# Substitutions in a minibinder against a DUF4406 domain-containing protein from Bacillota

Target sequence: MKKLFISQPMRGLKDEEILKAREEIRIKAEKEIGESVELIDSFIEDYPGEINKSIPVWYLGKSIQFLSQADVAYFGGDWRNARGCNIEHEIAVQYGINRLED

Starting binder sequence: QSIEELIEELARELVRNSSPEEIGRFGMQAMDVQTPEDVAEELRFMGSQASPEAQRLAEQIARRVLAAGDLEDARRQLDAVLVRLHQLAQQQ

A model of the two together, with the target as the first chain:
Amino acid sequence: MKKLFISQPMRGLKDEEILKAREEIRIKAEKEIGESVELIDSFIEDYPGEINKSIPVWYLGKSIQFLSQADVAYFGGDWRNARGCNIEHEIAVQYGINRLED
Amino acid sequence: QSIEELIEELARELVRNSSPEEIGRFGMQAMDVQTPEDVAEELRFMGSQASPEAQRLAEQIARRVLAAGDLEDARRQLDAVLVRLHQLAQQQ
């Protein structure tokens, strides 16, 4: 089963809104790929273990580790206006990770 | 009241009123923040999820961020809130 990484803007969203958006993306991805996918669980439960100067960068690093598992990365929603999504997209491009884009 | 005092008070209110999962999510959501308007929205969101007092403190910081209108300043203020929040969360 192909593993799907989802990159989408999350700012200002409640958990249920995030989960709903992820399910919508799963449906679109399965239609485009033509097979069922396994969503990579990219929710991060760890905290930074040391004092950090940039919390967003610490979380971005964890997100990139999840991206490394992907057969396909889906860039959804208004991702082009989200700093983190654009960085993840550039990584996927430069390192040859297959992409789908809204 | 200084921006530094507001940041400390907000971080303390957030840690008292947010689950570990919510605190992590606030950090992840900040990955996508770009503009001073995004910073204000994220601050307001965090406050709205925690308590009426957090909402009031977040609104005060958000208004100062928007009044300054400077991207680097806005990012610093949000980063300062998040750093302090995560420090406090680790002490619990």

The structures and binding outcomes described here were all computed, and no affinity measurement supports them.

## 1. L82K

The binder substitution L82K ranked far worse than the starting design, which served as the reference and was retained. L82, in helix 5, had rested against target I55. With lysine there, the calculation could not place the binder reliably. Putting a charge against a hydrophobic side chain was a plausible cause.

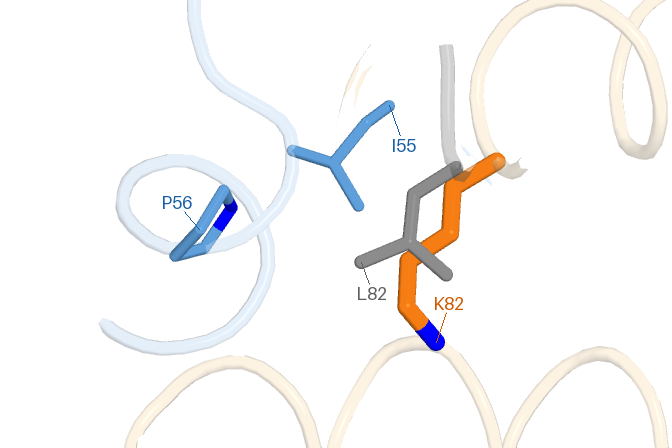
L82K near target I55 and P56, with the old side chain in gray, the new one in orange and target residues in blue. Here and below, any dashes link polar atoms that lie close in one sampled model; the text goes by what most predictions agree on, which may be fewer bonds.

## 2. E21S, G27P and E42R

The predicted effect of combining E21S, G27P and E42R was strongly negative, and the mutant was set aside. No dependable binding geometry emerged. In helix 2, E21 had lacked a steady partner and G27 had grazed target I55, P56 and Y59, while E42 in helix 3 had lain near target R11. Proline may have distorted helix 2, or arginine may have repelled R11, but neither was tested alone.

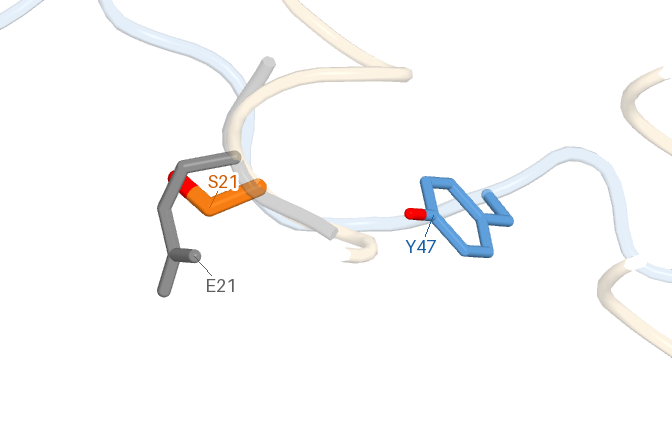
E21S and target Y47, with the mutant superimposed on the pose of the reference.

## 3. R25E, M28Y and D38S

A mutant carrying R25E, M28Y and D38S was expected to be a weaker binder, so the reference stood. Reversing the charge at binder position 25 turned a salt bridge with target D15 into a likely repulsion. Y28 kept the methionine's contacts with target M10, I44 and Y59 but lost F43. The short S38 gave up a salt bridge to target R11, which paired with binder E41 instead. Binder Q29 and D32 also lost hydrogen bonds to the target loop around R11.

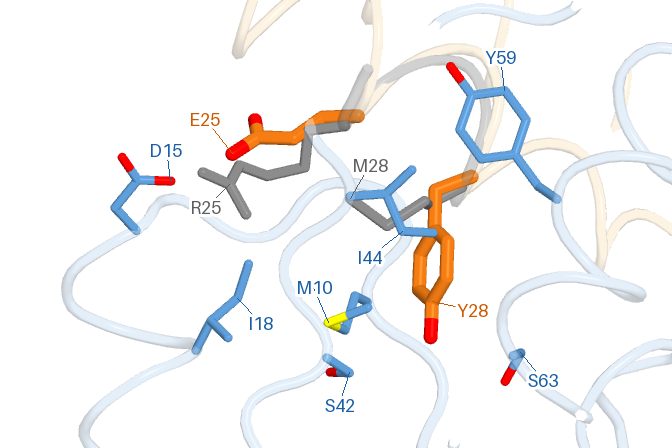
M28Y and R25E among target M10, D15, I18, I44 and Y59.

## 4. Q34Y, F45T and L82E

The calculation strongly disfavored Q34Y, F45T and L82E together, and none was kept. In the reference, loop residue Q34 had hydrogen-bonded to the backbone of target N81, F45 had covered target G12, L13 and K14, and L82 had met target I55. The mutant's position on the target was too uncertain for new contacts to be assigned. A charge at position 82 was again suspect, although the other substitutions could have contributed.

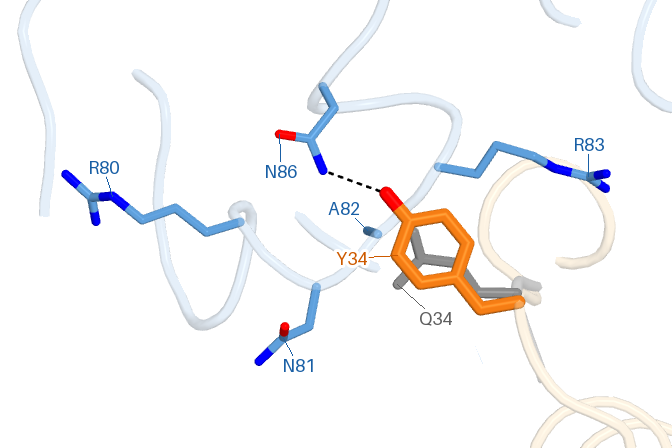
Q34Y beside target R80, N81, A82, R83 and N86.

## 5. V33R and E41D

With V33R and E41D, the ranking was essentially unchanged, as was the reference. Binder R33 preserved the valine's hydrogen bond to target R83, which came from the main chain. Its side chain reached target R11, adding contact but bringing like charges together, effects that may have offset each other. The shorter D41 lost what had been only a marginal approach to R11.

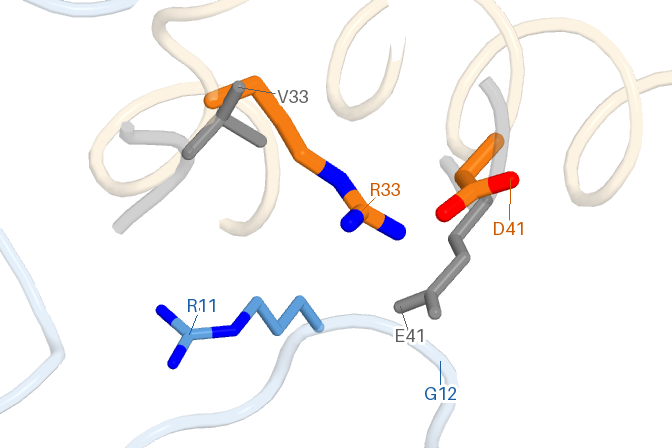
V33R and E41D near target R11 and G12.

## 6. G24P

The modelled interface improved with G24P, and this mutant became the reference. Glycine, early in helix 2, had scarcely reached target Y47 and Y59. The proline ring lay against both tyrosines and target E45, although elsewhere binder F45 lost contact with target K14. Proline offers a compact nonpolar surface to aromatic rings and is generally tolerated in the first turn of a helix, so it probably filled a gap at little structural cost.

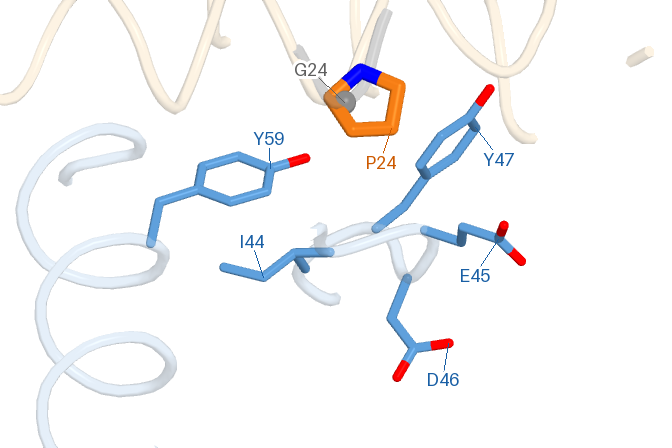
G24P beside target I44, E45, D46, Y47 and Y59.

## 7. M28Q and R75E

Adding M28Q and R75E gave a mutant that ranked better, and both passed into the reference. Binder Q28 retained the methionine's contacts with target M10, I44 and Y59, while its amide added hydrogen bonds to the backbone of target S42 and I44. In helix 5, E75 replaced a like-charge approach to target R83 with a salt bridge. Binder D32 lost some hydrogen bonding. Both substitutions looked chemically reasonable, but the gain could not be assigned to either.

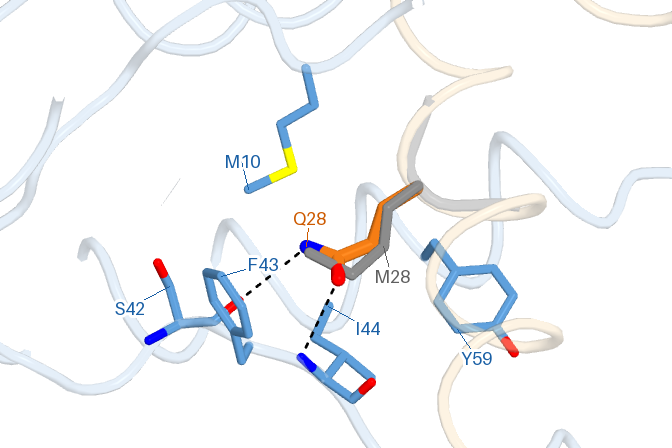
M28Q among target M10, S42, F43, I44 and Y59.

## 8. G27I, F45I and A89E

G27I, F45I and A89E made the modelled interface deteriorate sharply and were dropped. Binder I27 reached target Y47, I55 and Y59, yet nearby P20, P24 and R25 each lost an interaction, suggesting that the added bulk displaced helix 2. I45 touched target R11 and G12 but no longer L13, and E89 largely lost the alanine's contact with target Y47.

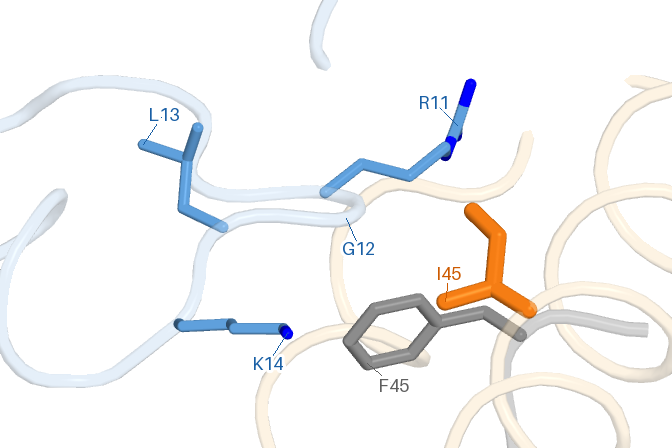
F45I beside target R11, G12, L13 and K14.

## 9. V65L

V65L had no appreciable predicted effect and was not carried forward. Neither valine nor leucine at this helix 4 position made steady contact with the target. Target R11 exchanged packing against binder D32 for packing against E42, but the result was consistent with a conservative change away from the interface.

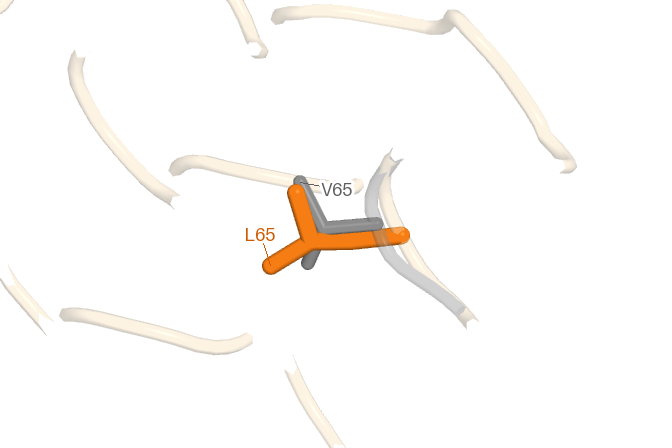
V65L, with no target residue near enough to be drawn.

## 10. I23V and L82F

The I23V and L82F mutant was expected to be a much weaker binder and did not replace the reference. Binder V23 still met target Y47, and F82 still met target I55, so their own contacts did not explain the size of the decline. Among the losses elsewhere was the contact of binder H86 with I55. The larger ring may have disturbed its neighbor, or the smaller valine may have fitted less closely.

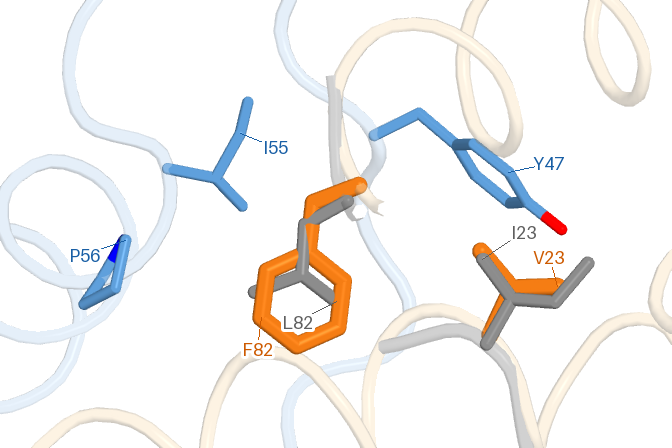
I23V and L82F with target Y47, I55 and P56.

## 11. R25K, E41I and D79T

Together, R25K, E41I and D79T ranked worse, leaving the reference in place. Binder K25 maintained the salt bridge to target D15 but lacked the arginine's contact with F43 and its hydrogen bond to the I44 backbone. I41 could not pair with target R11, and T79 lost the aspartate's hydrogen bond to the backbone of target I55. These scattered losses apparently outweighed new hydrogen bonds from binder D32 and Q34.

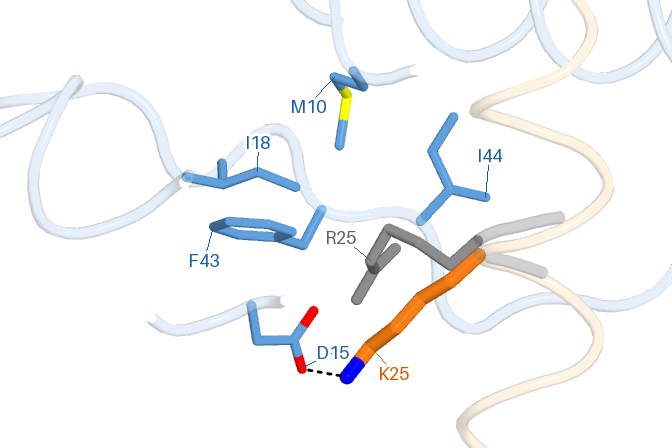
R25K among target M10, D15, I18, F43 and I44.

## 12. P24W, D32H and Q34E

P24W, D32H and Q34E were heavily disfavored by the calculation and were not retained. Binder W24 gained contact with target I44 but left Y59. H32 still hydrogen-bonded to the target backbone around G84, though it lost the aspartate's contact with target R11, and E34 no longer bonded to the backbone of target N81. Binder P20 and Q28 also lost hydrogen bonds, possibly because the larger rings shifted helix 2.

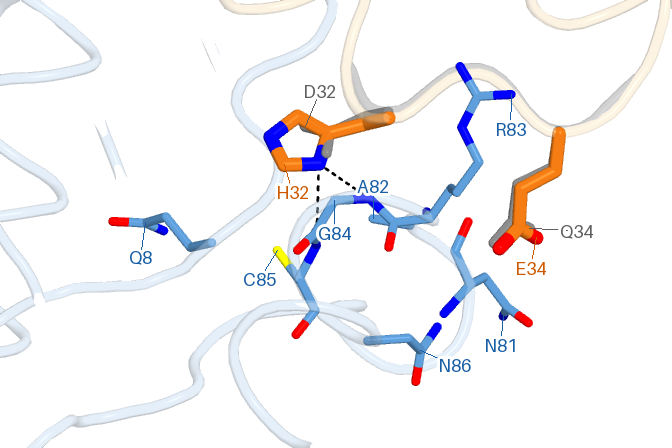
D32H and Q34E near target Q8 and the segment from N81 to N86.

## 13. P24G, Q28R and Q29R

The predicted effect of P24G, Q28R and Q29R was negative, and the reference was kept. Restoring glycine removed the close fit against target E45, Y47 and Y59. Binder R28 lost the glutamine's hydrogen bonds to target S42 and I44, whereas R29 preserved those to the backbone of target M10 and L13. Given the earlier result for G24P alone, removing proline probably accounted for part of the decline.

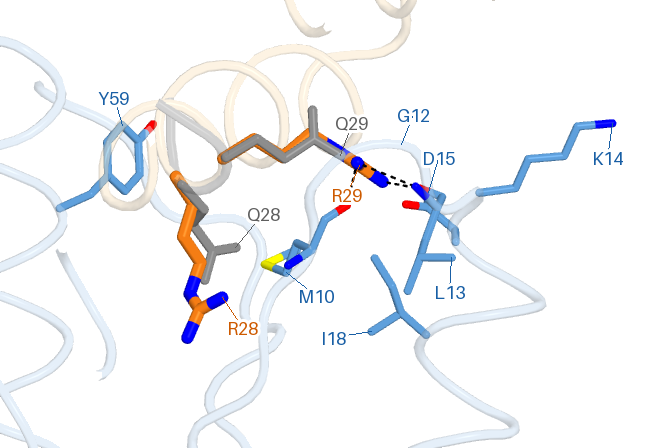
Q28R and Q29R with target M10, L13, D15 and Y59.

## 14. P24R and A30W

Introducing P24R and A30W produced a far worse ranking, so both were discarded. Binder R24 formed a salt bridge with target E45 and a hydrogen bond to the I44 backbone, while W30 spread over target I55 and P56. However, the main chain at binder positions 30 and 31 lost its hydrogen bonds to target R83, and Q28 lost those to target S42 and I44. The large side chains seemed to gain their contacts at the expense of the surrounding network.

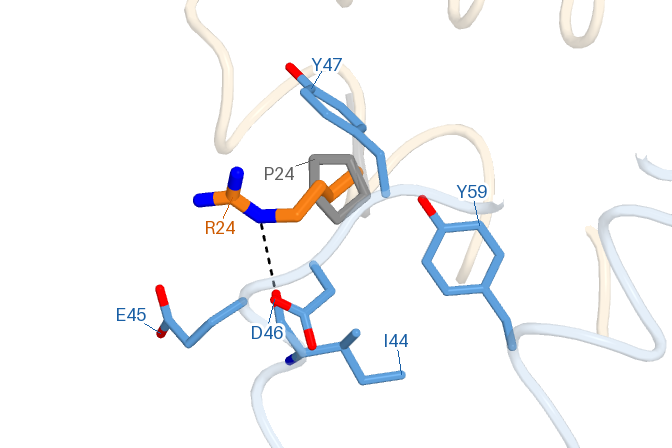
P24R beside target I44, E45, D46, Y47 and Y59.

## 15. R25I

R25I ranked about level with the reference and was not adopted. The binder lost its salt bridge to target D15 and the arginine's hydrogen bond to the I44 backbone, but isoleucine settled against target M10, D15 and I18. Nonpolar contact apparently compensated, implying that this position did not require a positive charge.

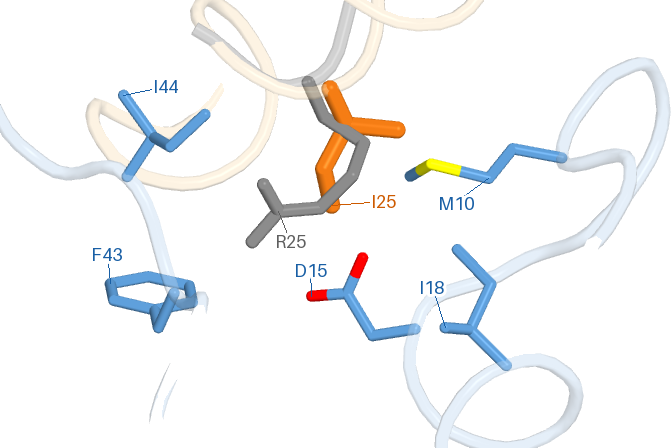
R25I among target M10, D15, I18, F43 and I44.

## 16. E21K, E42Q and E75R

The mutant with E21K, E42Q and E75R was expected to be a stronger binder and became the reference. Binder K21 made a salt bridge with target E45, where glutamate had had no steady partner. Q42 hydrogen-bonded to the backbone of target G12, whereas E42 had only skirted R11. Restoring R75 sacrificed the salt bridge to target R83 and brought like charges together again. That bridge was therefore dispensable in this combination, although the individual contributions remained unresolved.

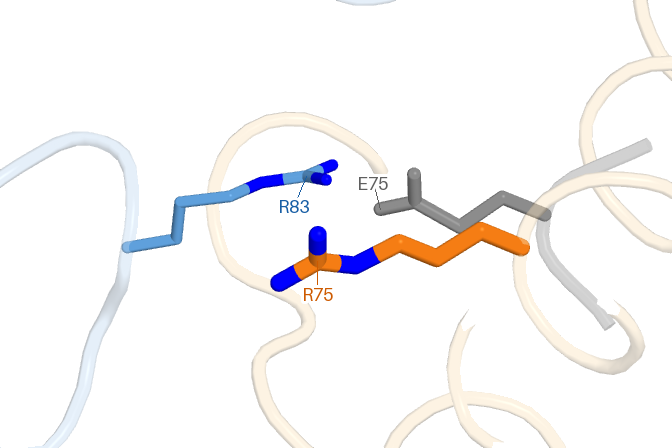
E75R beside target R83.

## 17. R25H, D32E and Q49I

With R25H, D32E and Q49I, the modelled interface deteriorated greatly, and the reference stood. Binder H25 made a hydrogen bond to target D15 in place of the salt bridge, and I49 lost a faint contact with target K14. The longer E32 bonded to the target backbone from R83 to C85 but let go of M10 and R11. Since position 25 had already tolerated losing its charge, a poor fit at position 32 was a reasonable, though unproven, explanation.

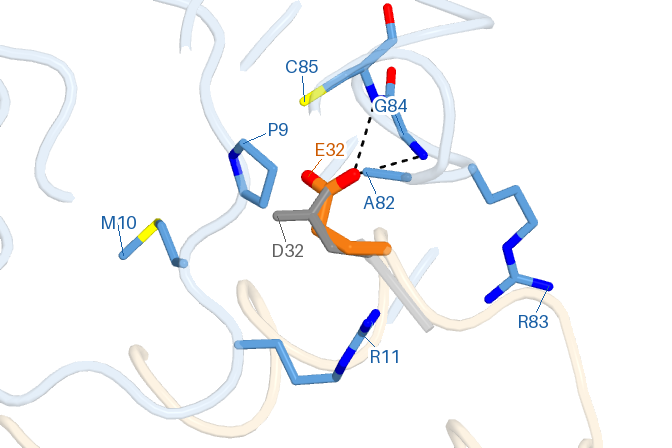
D32E with target P9 to R11 and A82 to C85.

## 18. D38Q

The calculation was largely indifferent to D38Q, so aspartate stayed. Glutamine at this helix 3 position remained against target R11 and exchanged the salt bridge for a hydrogen bond to the backbone of target N81. Added backbone bonds involving binder D32 and Q34 may have helped to balance the exchange.

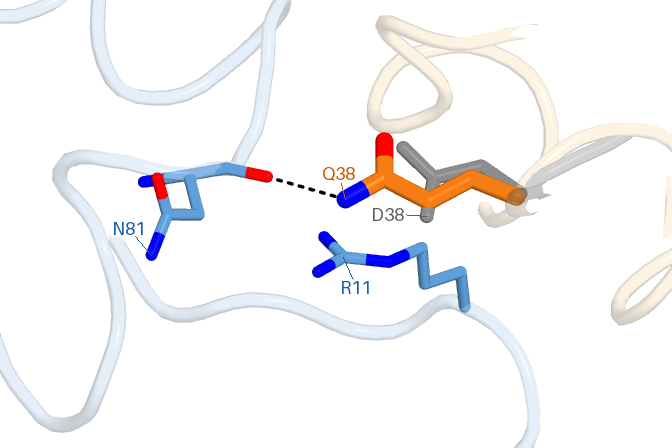
D38Q with target R11 and N81.

## 19. P20A

The predicted effect of P20A was neutral, and the reference was unchanged. This binder loop residue hydrogen-bonded to target Y47 through its main chain, and alanine did the same, which suggested that the proline ring contributed little here.

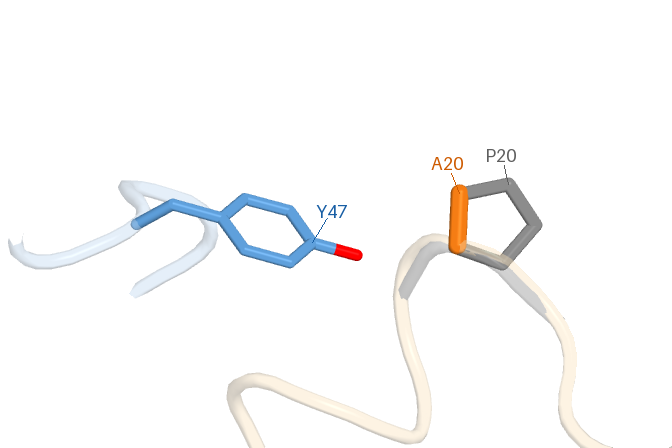
P20A beside target Y47.

## The best design and what the predictions favored

Mutant 16 was the best overall and ranked far better than the starting design. It carried E21K, G24P, M28Q and E42Q, with position 75 returned to its original arginine.

Final binder sequence: QSIEELIEELARELVRNSSPKEIPRFGQQAMDVQTPEDVAEQLRFMGSQASPEAQRLAEQIARRVLAAGDLEDARRQLDAVLVRLHQLAQQQ

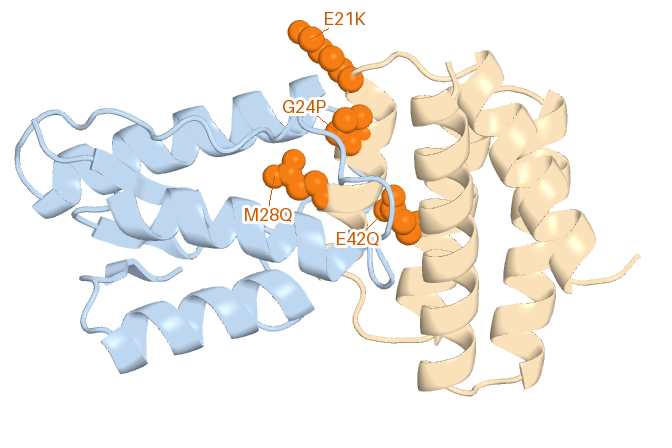
The final complex, with the target in pale blue, the binder in pale orange and side chains that differ from the start as orange spheres.

Binder helix 2 carried much of this confidently modelled interface. The clearest preference was for a compact proline at position 24, against target Y47 and Y59. Favored combinations also included a positive charge at 21, near target E45, and amides at 28 and 42 that could bond to the target backbone. Binder M31 supplied nonpolar contact with target P56, Y59 and L60, while the short D32 linked the target segments around M10 and G84. On the neighboring helices, the best design kept aromatic F45 over target G12 to K14, leucine at 82 against target I55, and H86 against target Y47 and Y59. M31 and H86 were never varied.

The predictions tolerated alanine at binder position 20, isoleucine at 25 and glutamine at 38, and individual salt bridges were often replaceable. They strongly disfavored lysine at 82. Combinations that put glutamate or phenylalanine there, replaced G27, D32 or F45, or introduced large side chains at 24 or 30 also fared poorly, although those effects were not isolated. Overall, the predictions favored closely fitting side chains that added contact while preserving most of the hydrogen bonding to the target backbone.